Q: Which surface of the target does this binder cover? The target is a DUF982 domain-containing protein from Rhizobium, and the binder is a nanobody. Here are both sequences.
Target: MLTCGIWHGPVSFQLHPFGAFRTIKSSSEALDYLLTYWPVEHVEAYEDALVICRAAIEGKSNPELAKDAFIVAAYEAGIHMKLGYFR
Starting binder: EVQLVESGGGLVQAGGSLRLSCAASGSISDILIEGWYRQAPGKQRVVVASINQDGRKNYSNSVKGRFTISRDNAKNTVYLQMNSLKPEDTAVYYCWLIDSDRQLYWGQGTQVTVSS

Predicted complex (target, then binder):
């Protein structure tokens, strides 16, 4: 059981153009960014990510799928991301 | 311009199987990650399964062991093989993908209905 929602691999993103890249590796970190630092209006993918990240933190959802939902939300928001792979 | 075209949905009895397909049409770069969401009536939309560029697959707890995601790169098509279907799997299933040009694409959804 992964109650903190640690991901297999991290993601890195810029919240603002030309800003520093931020790197996160867990659903709780993703939730913090969704709630505190999201740079655009909240759209459907944002709401999906919020729900799934909370569920993953509670151990009710696969944290890798919360990572996927966060990535989708970031892409819809126009956030520039580097995707990490673990083989 | 790229369009995702889902197929394979329909009505099936509990215990049955369906295979969903999501074909990308148009000129598409390498796929970085793709997957399936579903939305049941009156429920939040949820991620069902994903497959990344190196072939790593992830499933929601409710479908693990019953559903299999796979990809045919030559056809730019992702599949969701759904076995041992239950009424609670009834939903509209949406495919999505992110390509190497960092574009996100969505399908329009296909209905899956599982009768008891």
């Amino acid at each position: 059981m992964l109650t903190c929602g640690i991901w297999h691999g991290p993601v890195s993103f810029q919240l603002h153009p030309f800003g520093a890249f931020r790197t996160i590796k867990s659903s709780s970190e993703a939730l913090d960014y969704l709630l505190t630092y999201w740079p655009v209006e909240h759209v459907e993918a944002y709401e999906d990510a919020l729900v799934i990240c909370r569920a993953a933190i509670e151990g009710k959802s696969n944290p890798e799928l919360a990572k996927d939902a966060f990535i989708v939300a970031a892409y819809e928001a126009g956030i520039h991301m580097k995707l990490g792979y673990f083989r | 311009e790229v369009q995702l075209v889902e197929s394979g949905g329909g009505l099936v009895q509990a215990g049955g199987s369906l295979r969903l397909s999501c074909a990308a049409s148009g000129s598409i770069s390498d796929i970085l990650i793709e997957g399936w969401y579903r939305q049941a009536p009156g429920k939040q939309r949820v991620v069902v399964a994903s497959i990344n560029q190196d072939g790593r697959k992830n499933y929601s707890n409710s479908v693990k062991g019953r559903f299999t995601i796979s990809r045919d790169n030559a056809k730019n098509t992702v599949y969701l093989q759904m076995n041992s279907l239950k009424p609670e799997d009834t939903a509209v299933y949406y495919c999505w993908l992110i390509d190497s040009d960092r574009q996100l694409y969505w399908g329009q959804g296909t209905q899956v209905t599982v009768s008891s």

A: It covers a mixed surface of helices and loops. Acidic residues Glu44, Asp48, Glu64, Asp68 and Glu76 lie among greasy or aromatic ones such as Ile52, Leu65, Val72 and Tyr75, and loop residues Leu83 and Arg87 sit at the edge. The binder's framework Arg45 forms salt bridges with Glu44 and Asp48, and its three CDR loops cover much of the rest. Both chains are numbered sequentially. Structures and verdicts on binding alike are computed predictions, not measurements. A mutant replaces the parent only if it is predicted to bind better.

Q: Take D54Y with L104P. In the parent, CDR2 Asp54 packs against the target's Arg87, and CDR3 Leu104 against Tyr75 and Glu76. Where does the mutant stand relative to the parent in predicted binding?

A: Far behind it, so the parent stays. The model finds no reliable placement for either new side chain. A likely factor is that Tyr54 gives up the negative charge beside Arg87, but the two mutations can't be separated.

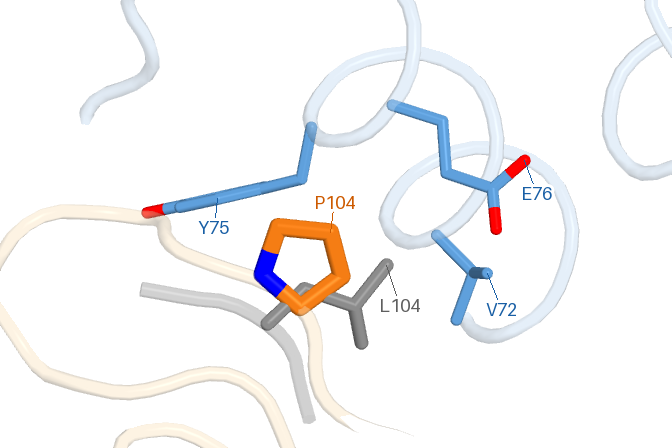
Close-up of L104P laid onto the earlier design's pose, with target residues Val72, Tyr75 and Glu76; the old side chain is gray, the new one orange and the target blue. The close-ups each come from a single predicted structure, whose polar contacts are dashed; the text counts only contacts that most of the models share.

Q: Next, S50H and Q53L, both in CDR2. Ser50 hydrogen-bonds to the target's Asp68, while Gln53 has no steady contact. If we introduce them, should we expect the binder to improve?

A: No, a large decline is predicted, and the new contacts can't be read with confidence. Histidine is much bulkier than serine, which may not suit the place beside Asp68.

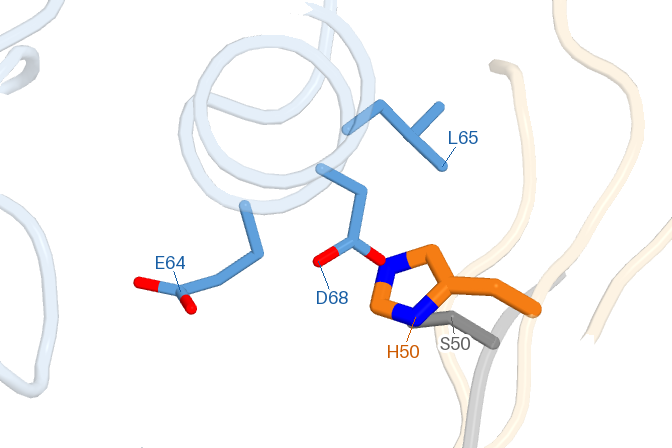
Close-up of S50H, with target residues Glu64, Leu65 and Asp68.

Q: Choose one label for I33K, D54G and I98V together: beneficial, detrimental or neutral. CDR1 Ile33 only grazes Asp68, Asp54 packs against Arg87, and CDR3 Ile98 packs against Tyr75.

A: Detrimental, by a wide margin in the prediction. No trustworthy pose emerges. Lys33 brings a charge opposite to that of Asp68, yet the set still fails; glycine's lack of any side chain to meet Arg87 may be part of the reason.

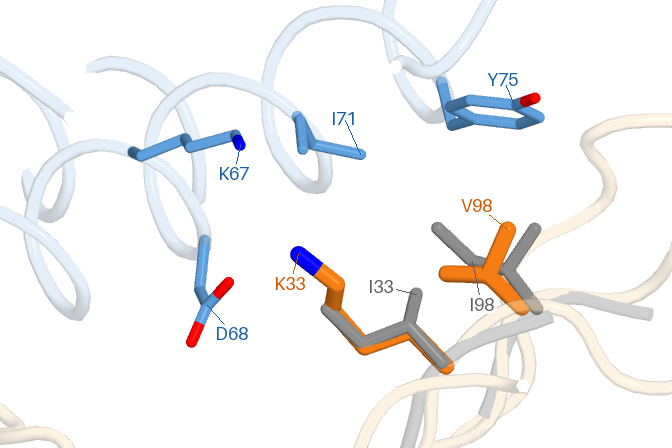
Close-up of I33K and I98V laid onto the earlier design's pose, with target residues Lys67, Asp68, Ile71 and Tyr75.

Q: How do you rate I98V, R102L and L104Y, all in CDR3? Ile98 and Leu104 pack against Tyr75, and Leu104 also against Glu76. Arg102 packs against Tyr75 too, and its side chain hydrogen-bonds to the backbone of Met81.

A: Harmful, most likely, and strongly so in the prediction. The replacements' contacts stay unresolved. Leucine's side chain can't form the hydrogen bond that Arg102 made, which probably contributes.

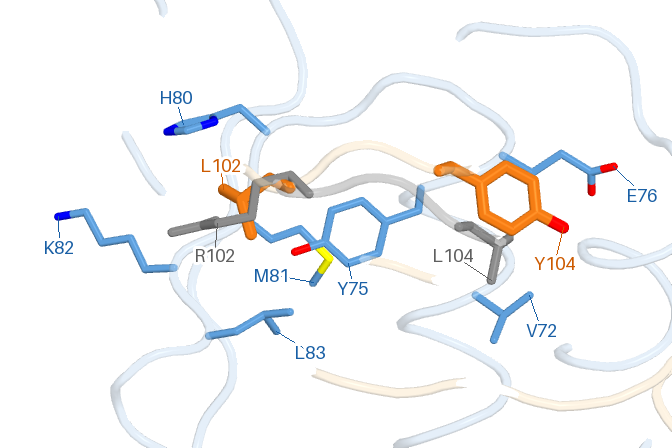
Close-up of R102L and L104Y, with target residues Val72, Tyr75, Glu76, His80, Met81, Lys82 and Leu83.

Q: Is I33F with L104Y a gain-of-affinity pair? Ile33 grazes Asp68, and Leu104 packs against Tyr75 and Glu76.

A: No, predicted affinity falls, though less drastically than in the mutants so far. The modelled positions are too uncertain to interpret. Both new side chains are larger, so crowding is one possible cause.

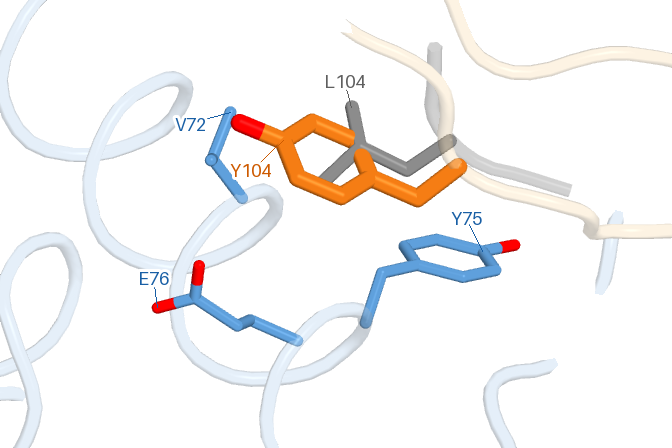
Close-up of L104Y, with target residues Val72, Tyr75 and Glu76.

Q: Now R56G and Y59K in CDR2. Arg56 packs against and hydrogen-bonds to the target's His8. Tyr59 uses its backbone to hydrogen-bond to Asn62. Where does this mutant stand?

A: Behind the parent, by a plain margin in the prediction. No dependable new contacts appear. Glycine has no side chain with which to reach His8, a plausible loss; the bond at 59 came from the backbone, so the side chain there matters less clearly.

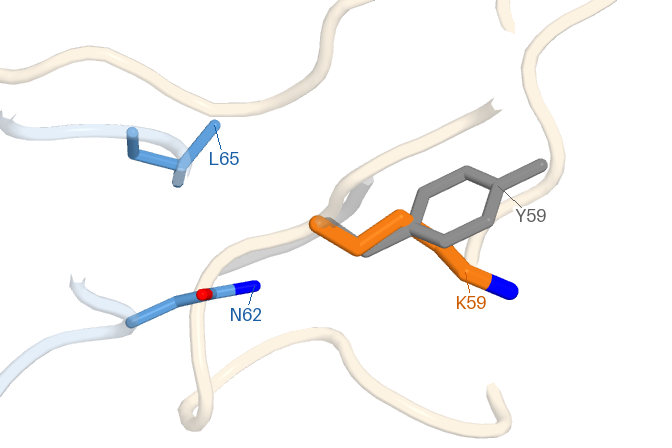
Close-up of Y59K, with target residues Asn62 and Leu65.

Q: If we introduce D54V, R56Q and R102F, should we expect improvement? These replace the residues at Arg87, at His8, and at Tyr75 and the Met81 backbone.

A: No, a steep decline is predicted, with no reliable pose. All three mutations remove a charged side chain, and valine in particular can't attract Arg87 as aspartate can. Their separate shares are unknown.

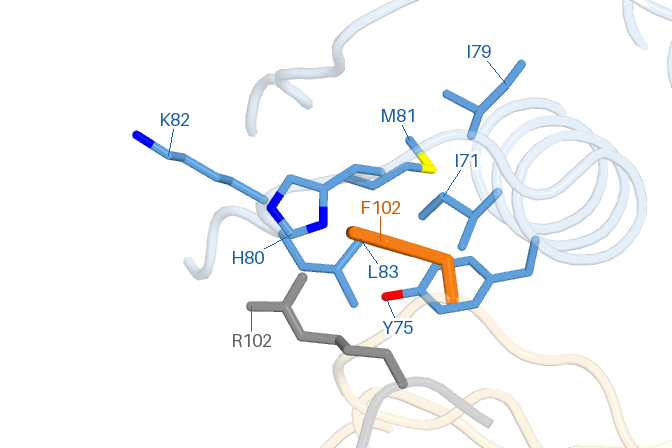
Close-up of R102F laid onto the earlier design's pose, with target residues Ile71, Tyr75, Ile79, His80, Met81, Lys82 and Leu83.

Q: One label for L32W with N58R? CDR1 Leu32 packs against Leu83, and CDR2 Asn58 against Glu64 and Leu65.

A: Detrimental, as a plain predicted loss. The new contacts are unclear. Arg58 should, if anything, be attracted to Glu64, so charge doesn't explain the result; the added bulk at both positions might.

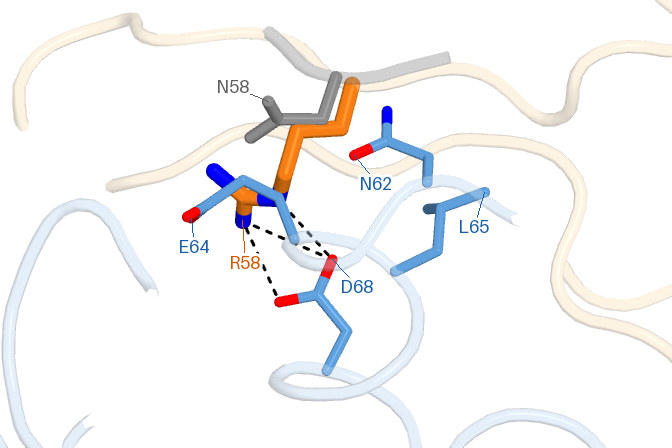
Close-up of N58R, with target residues Asn62, Glu64, Leu65 and Asp68.

Q: How do you rate L32Y, I33L and Y59M? Leu32 packs against Leu83, Ile33 grazes Asp68, and Tyr59 makes its backbone bond to Asn62.

A: Beneficial, most likely: predicted binding is better, and all three mutations enter the parent. Tyr32 still packs against Leu83, and Met59 keeps the backbone bond. Leu33 now packs against Asp68 and Ile71, and its greasy contact with Ile71 may help. Elsewhere, Arg45 loses its salt bridge with Asp48 but keeps the one with Glu44. The gain belongs to the set.

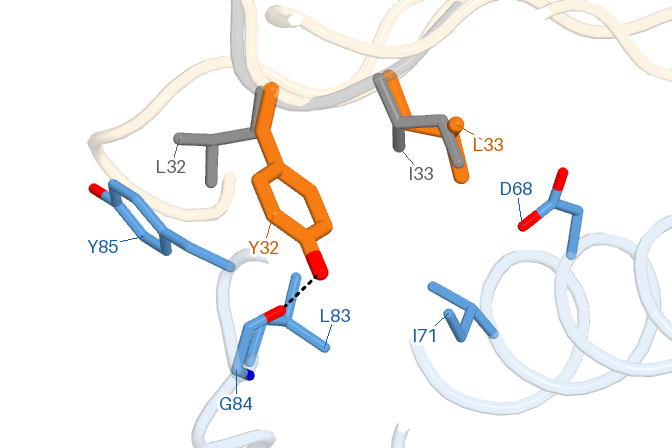
Close-up of L32Y and I33L, with target residues Asp68, Ile71, Leu83, Gly84 and Tyr85.

Q: Is S50L, R102L and L104S a gain-of-affinity set? In the new parent, Ser50 hydrogen-bonds to and packs against Asp68, Arg102 still holds Tyr75 and the Met81 backbone, and Leu104 packs against Val72, Tyr75 and Glu76.

A: No, predicted affinity drops sharply, and the whole binder sits differently. Leu50 packs against Val72, Leu102 against Met81, Lys82 and Leu83, and Ser104 packs against and hydrogen-bonds to Tyr75. Greasy leucines can't replace the hydrogen bonds lost at 50 and 102, a likely part of the cost.

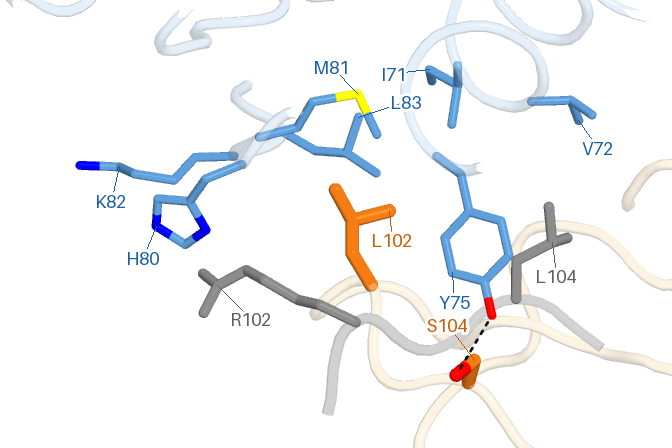
Close-up of R102L and L104S, with target residues Ile71, Val72, Tyr75, His80, Met81, Lys82 and Leu83.

Q: Consider Y32L and E34S in CDR1. Tyr32 packs against Leu83, and Glu34 has no steady contact. Where does the mutant stand?

A: Ahead of the parent in the prediction, so it becomes the new parent. Leu32, the starting residue restored, now packs against Phe86, while Ser34 still touches nothing steadily. Arg45 regains its salt bridge with Asp48. Removing a negative charge from a binder facing an acidic surface may help, but the pair was not split.

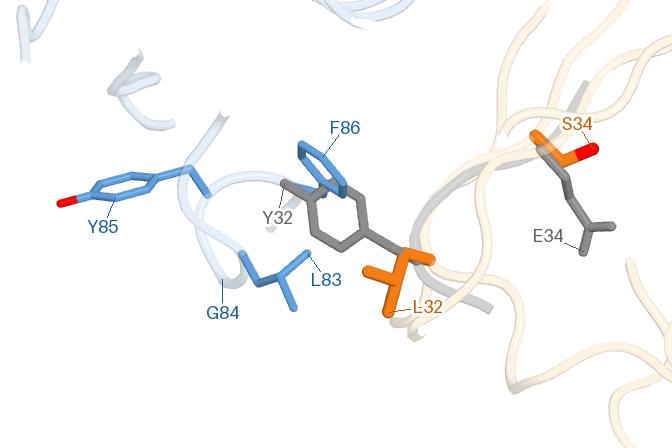
Close-up of Y32L and E34S, with target residues Leu83, Gly84, Tyr85 and Phe86.

Q: If we introduce D30R, D54L and M59Y, should we expect improvement? Asp30 has no steady contact, Asp54 now forms a salt bridge with Arg87, and Met59 lightly brushes Asn62 and Leu65.

A: No, a severe decline is expected, without a reliable pose. Leucine can't form a salt bridge with Arg87, which is the likeliest visible loss.

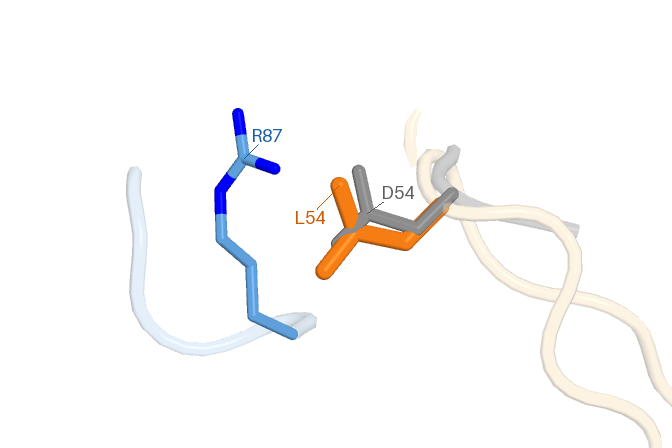
Close-up of D54L laid onto the earlier design's pose, with target residue Arg87.

Q: One label for L32F, N52Q and I98V? Leu32 packs against Phe86, the side chain of CDR2 Asn52 hydrogen-bonds to Phe86's backbone, and Ile98 packs against Tyr75.

A: Detrimental, with a large predicted loss and a shifted pose. Phe32 moves to Asp68 and Val72, Gln52 packs against Val72, and Val98 touches Tyr75 and Leu83. The hydrogen bond from position 52 is gone, which may matter, though the shift blurs any single cause.

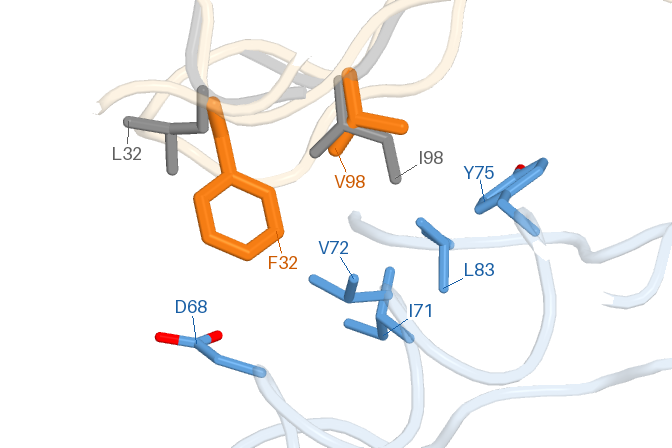
Close-up of L32F and I98V, with the old binder laid onto the new pose and target residues Asp68, Ile71, Val72, Tyr75 and Leu83.

Q: How do you rate D54G with N58M? Asp54 holds Arg87 by a salt bridge. Asn58 hydrogen-bonds to Asn62 and packs against Asn62, Glu64 and Leu65.

A: Harmful, most likely, and by a large predicted margin. The replacements can't be placed confidently. Both mutations discard polar groups that the parent uses, a probable reason for the fall.

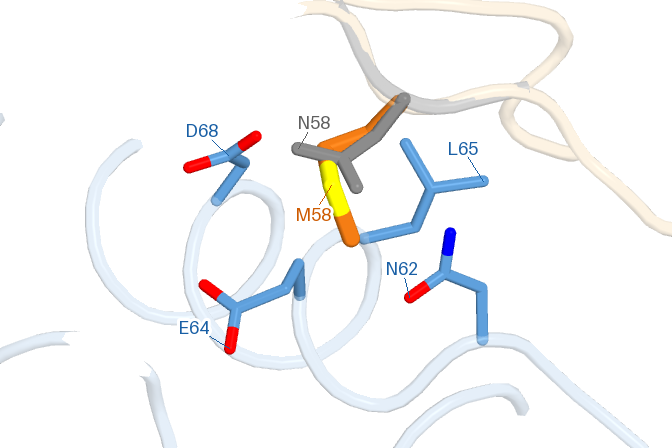
Close-up of N58M laid onto the earlier design's pose, with target residues Asn62, Glu64, Leu65 and Asp68.

Q: Is S50N with W96T a gain-of-affinity pair? Ser50 hydrogen-bonds to Asp68, and CDR3 Trp96 packs against Val72.

A: No, predicted affinity falls heavily. Asn50 keeps the bond to Asp68, adds one to the backbone of Glu64 and packs against Leu65. Thr96, however, has no steady contact. Losing tryptophan's broad aromatic surface is the likelier problem, though the pair leaves some doubt.

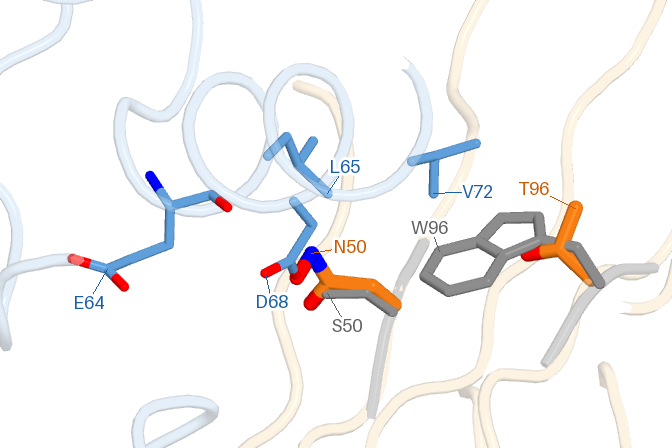
Close-up of S50N and W96T, with target residues Glu64, Leu65, Asp68 and Val72.

Q: Now L32W, L33F and N58K. Leu32 packs against Phe86, Leu33 against Asp68 and Ile71, and Asn58 holds Asn62, Glu64 and Leu65. Where does this mutant stand?

A: Far behind the parent in the prediction, with no clear pose. Lys58 carries a charge that should suit Glu64, so attraction alone is not enough. All three side chains are larger, and crowding is a reasonable guess.

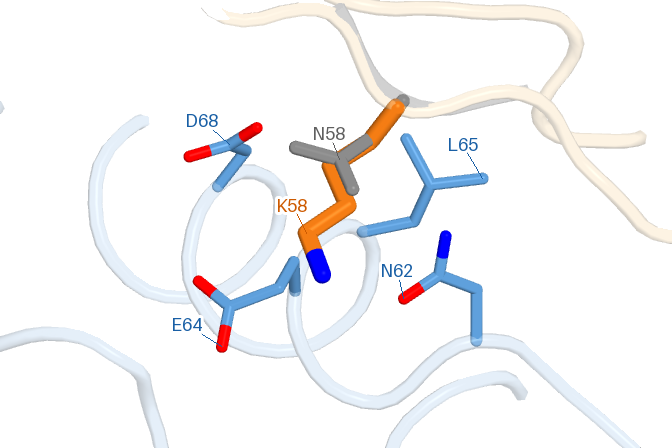
Close-up of N58K laid onto the earlier design's pose, with target residues Asn62, Glu64, Leu65 and Asp68.

Q: If we introduce S50D, I98E and R102Y, should we expect improvement? Ser50 holds Asp68, Ile98 packs against Tyr75, and Arg102 bonds to the Met81 backbone and packs against Leu83.

A: No, a large decline is predicted, and the contacts remain unresolved. Asp50 would put a negative charge near Asp68, where like charges repel.

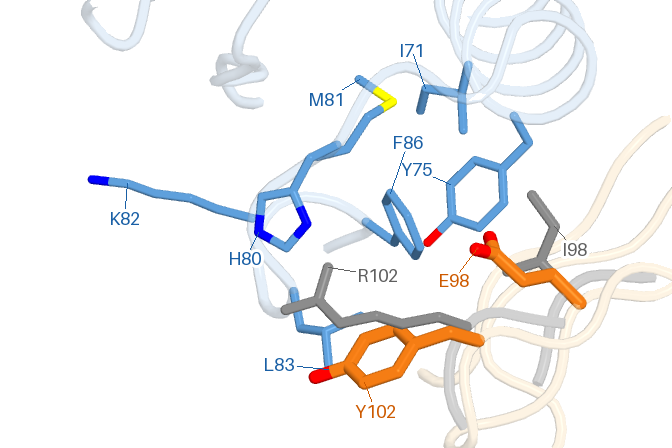
Close-up of R102Y and I98E laid onto the earlier design's pose, with target residues Ile71, Tyr75, His80, Met81, Lys82, Leu83 and Phe86.

Q: One label for L33W with N58V? Leu33 packs against Asp68 and Ile71, and Asn58 hydrogen-bonds to Asn62.

A: Detrimental, again strongly in the prediction, with no dependable pose. Valine's side chain can't hydrogen-bond to Asn62, a likely contributor alongside the much bulkier Trp33.

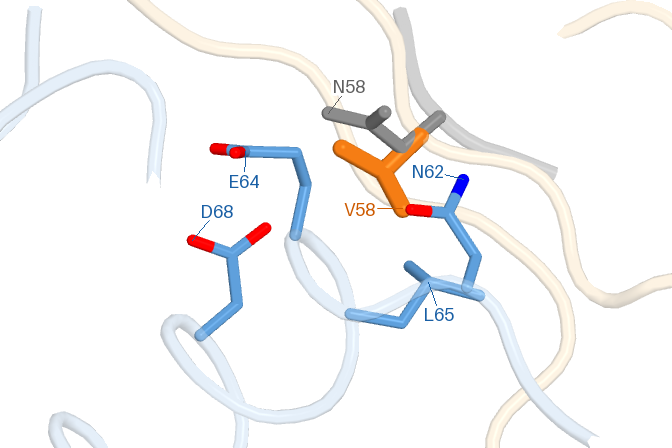
Close-up of N58V laid onto the earlier design's pose, with target residues Asn62, Glu64, Leu65 and Asp68.

Q: Which design is best overall, then?

A: The parent that carries I33L, E34S and Y59M relative to the start. It is predicted to bind far better than the starting design, though its modelled interface is only moderately confident.
Final binder: EVQLVESGGGLVQAGGSLRLSCAASGSISDILLSGWYRQAPGKQRVVVASINQDGRKNMSNSVKGRFTISRDNAKNTVYLQMNSLKPEDTAVYYCWLIDSDRQLYWGQGTQVTVSS

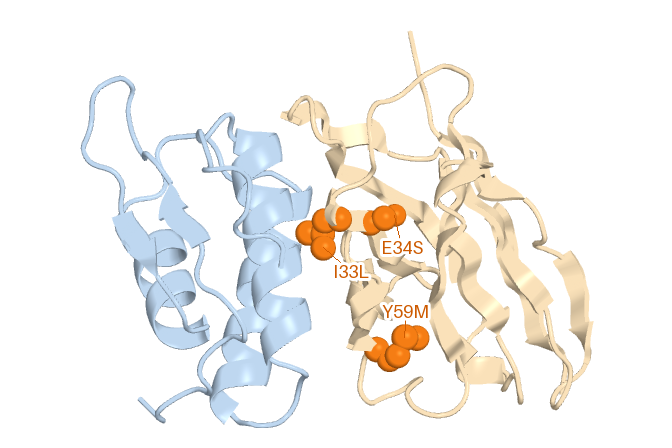
The whole final complex, with the target pale blue, the binder pale orange and the side chains that differ from the start shown as orange spheres.

Q: What does this target want from a binder?

A: The predictions favor a small polar residue at 50, where serine meets Asp68; His, Leu, Asn and Asp all came in losing sets. They favor aspartate at 54 to pair with Arg87, since every uncharged replacement accompanied a large loss. Asparagine suits 58, beside Asn62 and Glu64, better than the greasy or positively charged residues tried. In CDR1, leucine at 33 is favored over Lys, Phe or Trp, and leucine at 32 sits in the best design, though tyrosine there also joined a winning set.

In CDR3, the predictions favor keeping Trp96 on Val72, Ile98 and Leu104 on Tyr75, and Arg102 on the Met81 backbone. Arg56 near His8 and Asn52 at Phe86's backbone also look worth keeping. Framework Arg45 fits the acidic pair Glu44 and Asp48, but it was never varied. What to avoid is trading polar contacts for greasy ones, adding negative charge near Asp68, or putting bulky aromatics at 33. Because the mutations always came in groups, these are leanings, not isolated effects.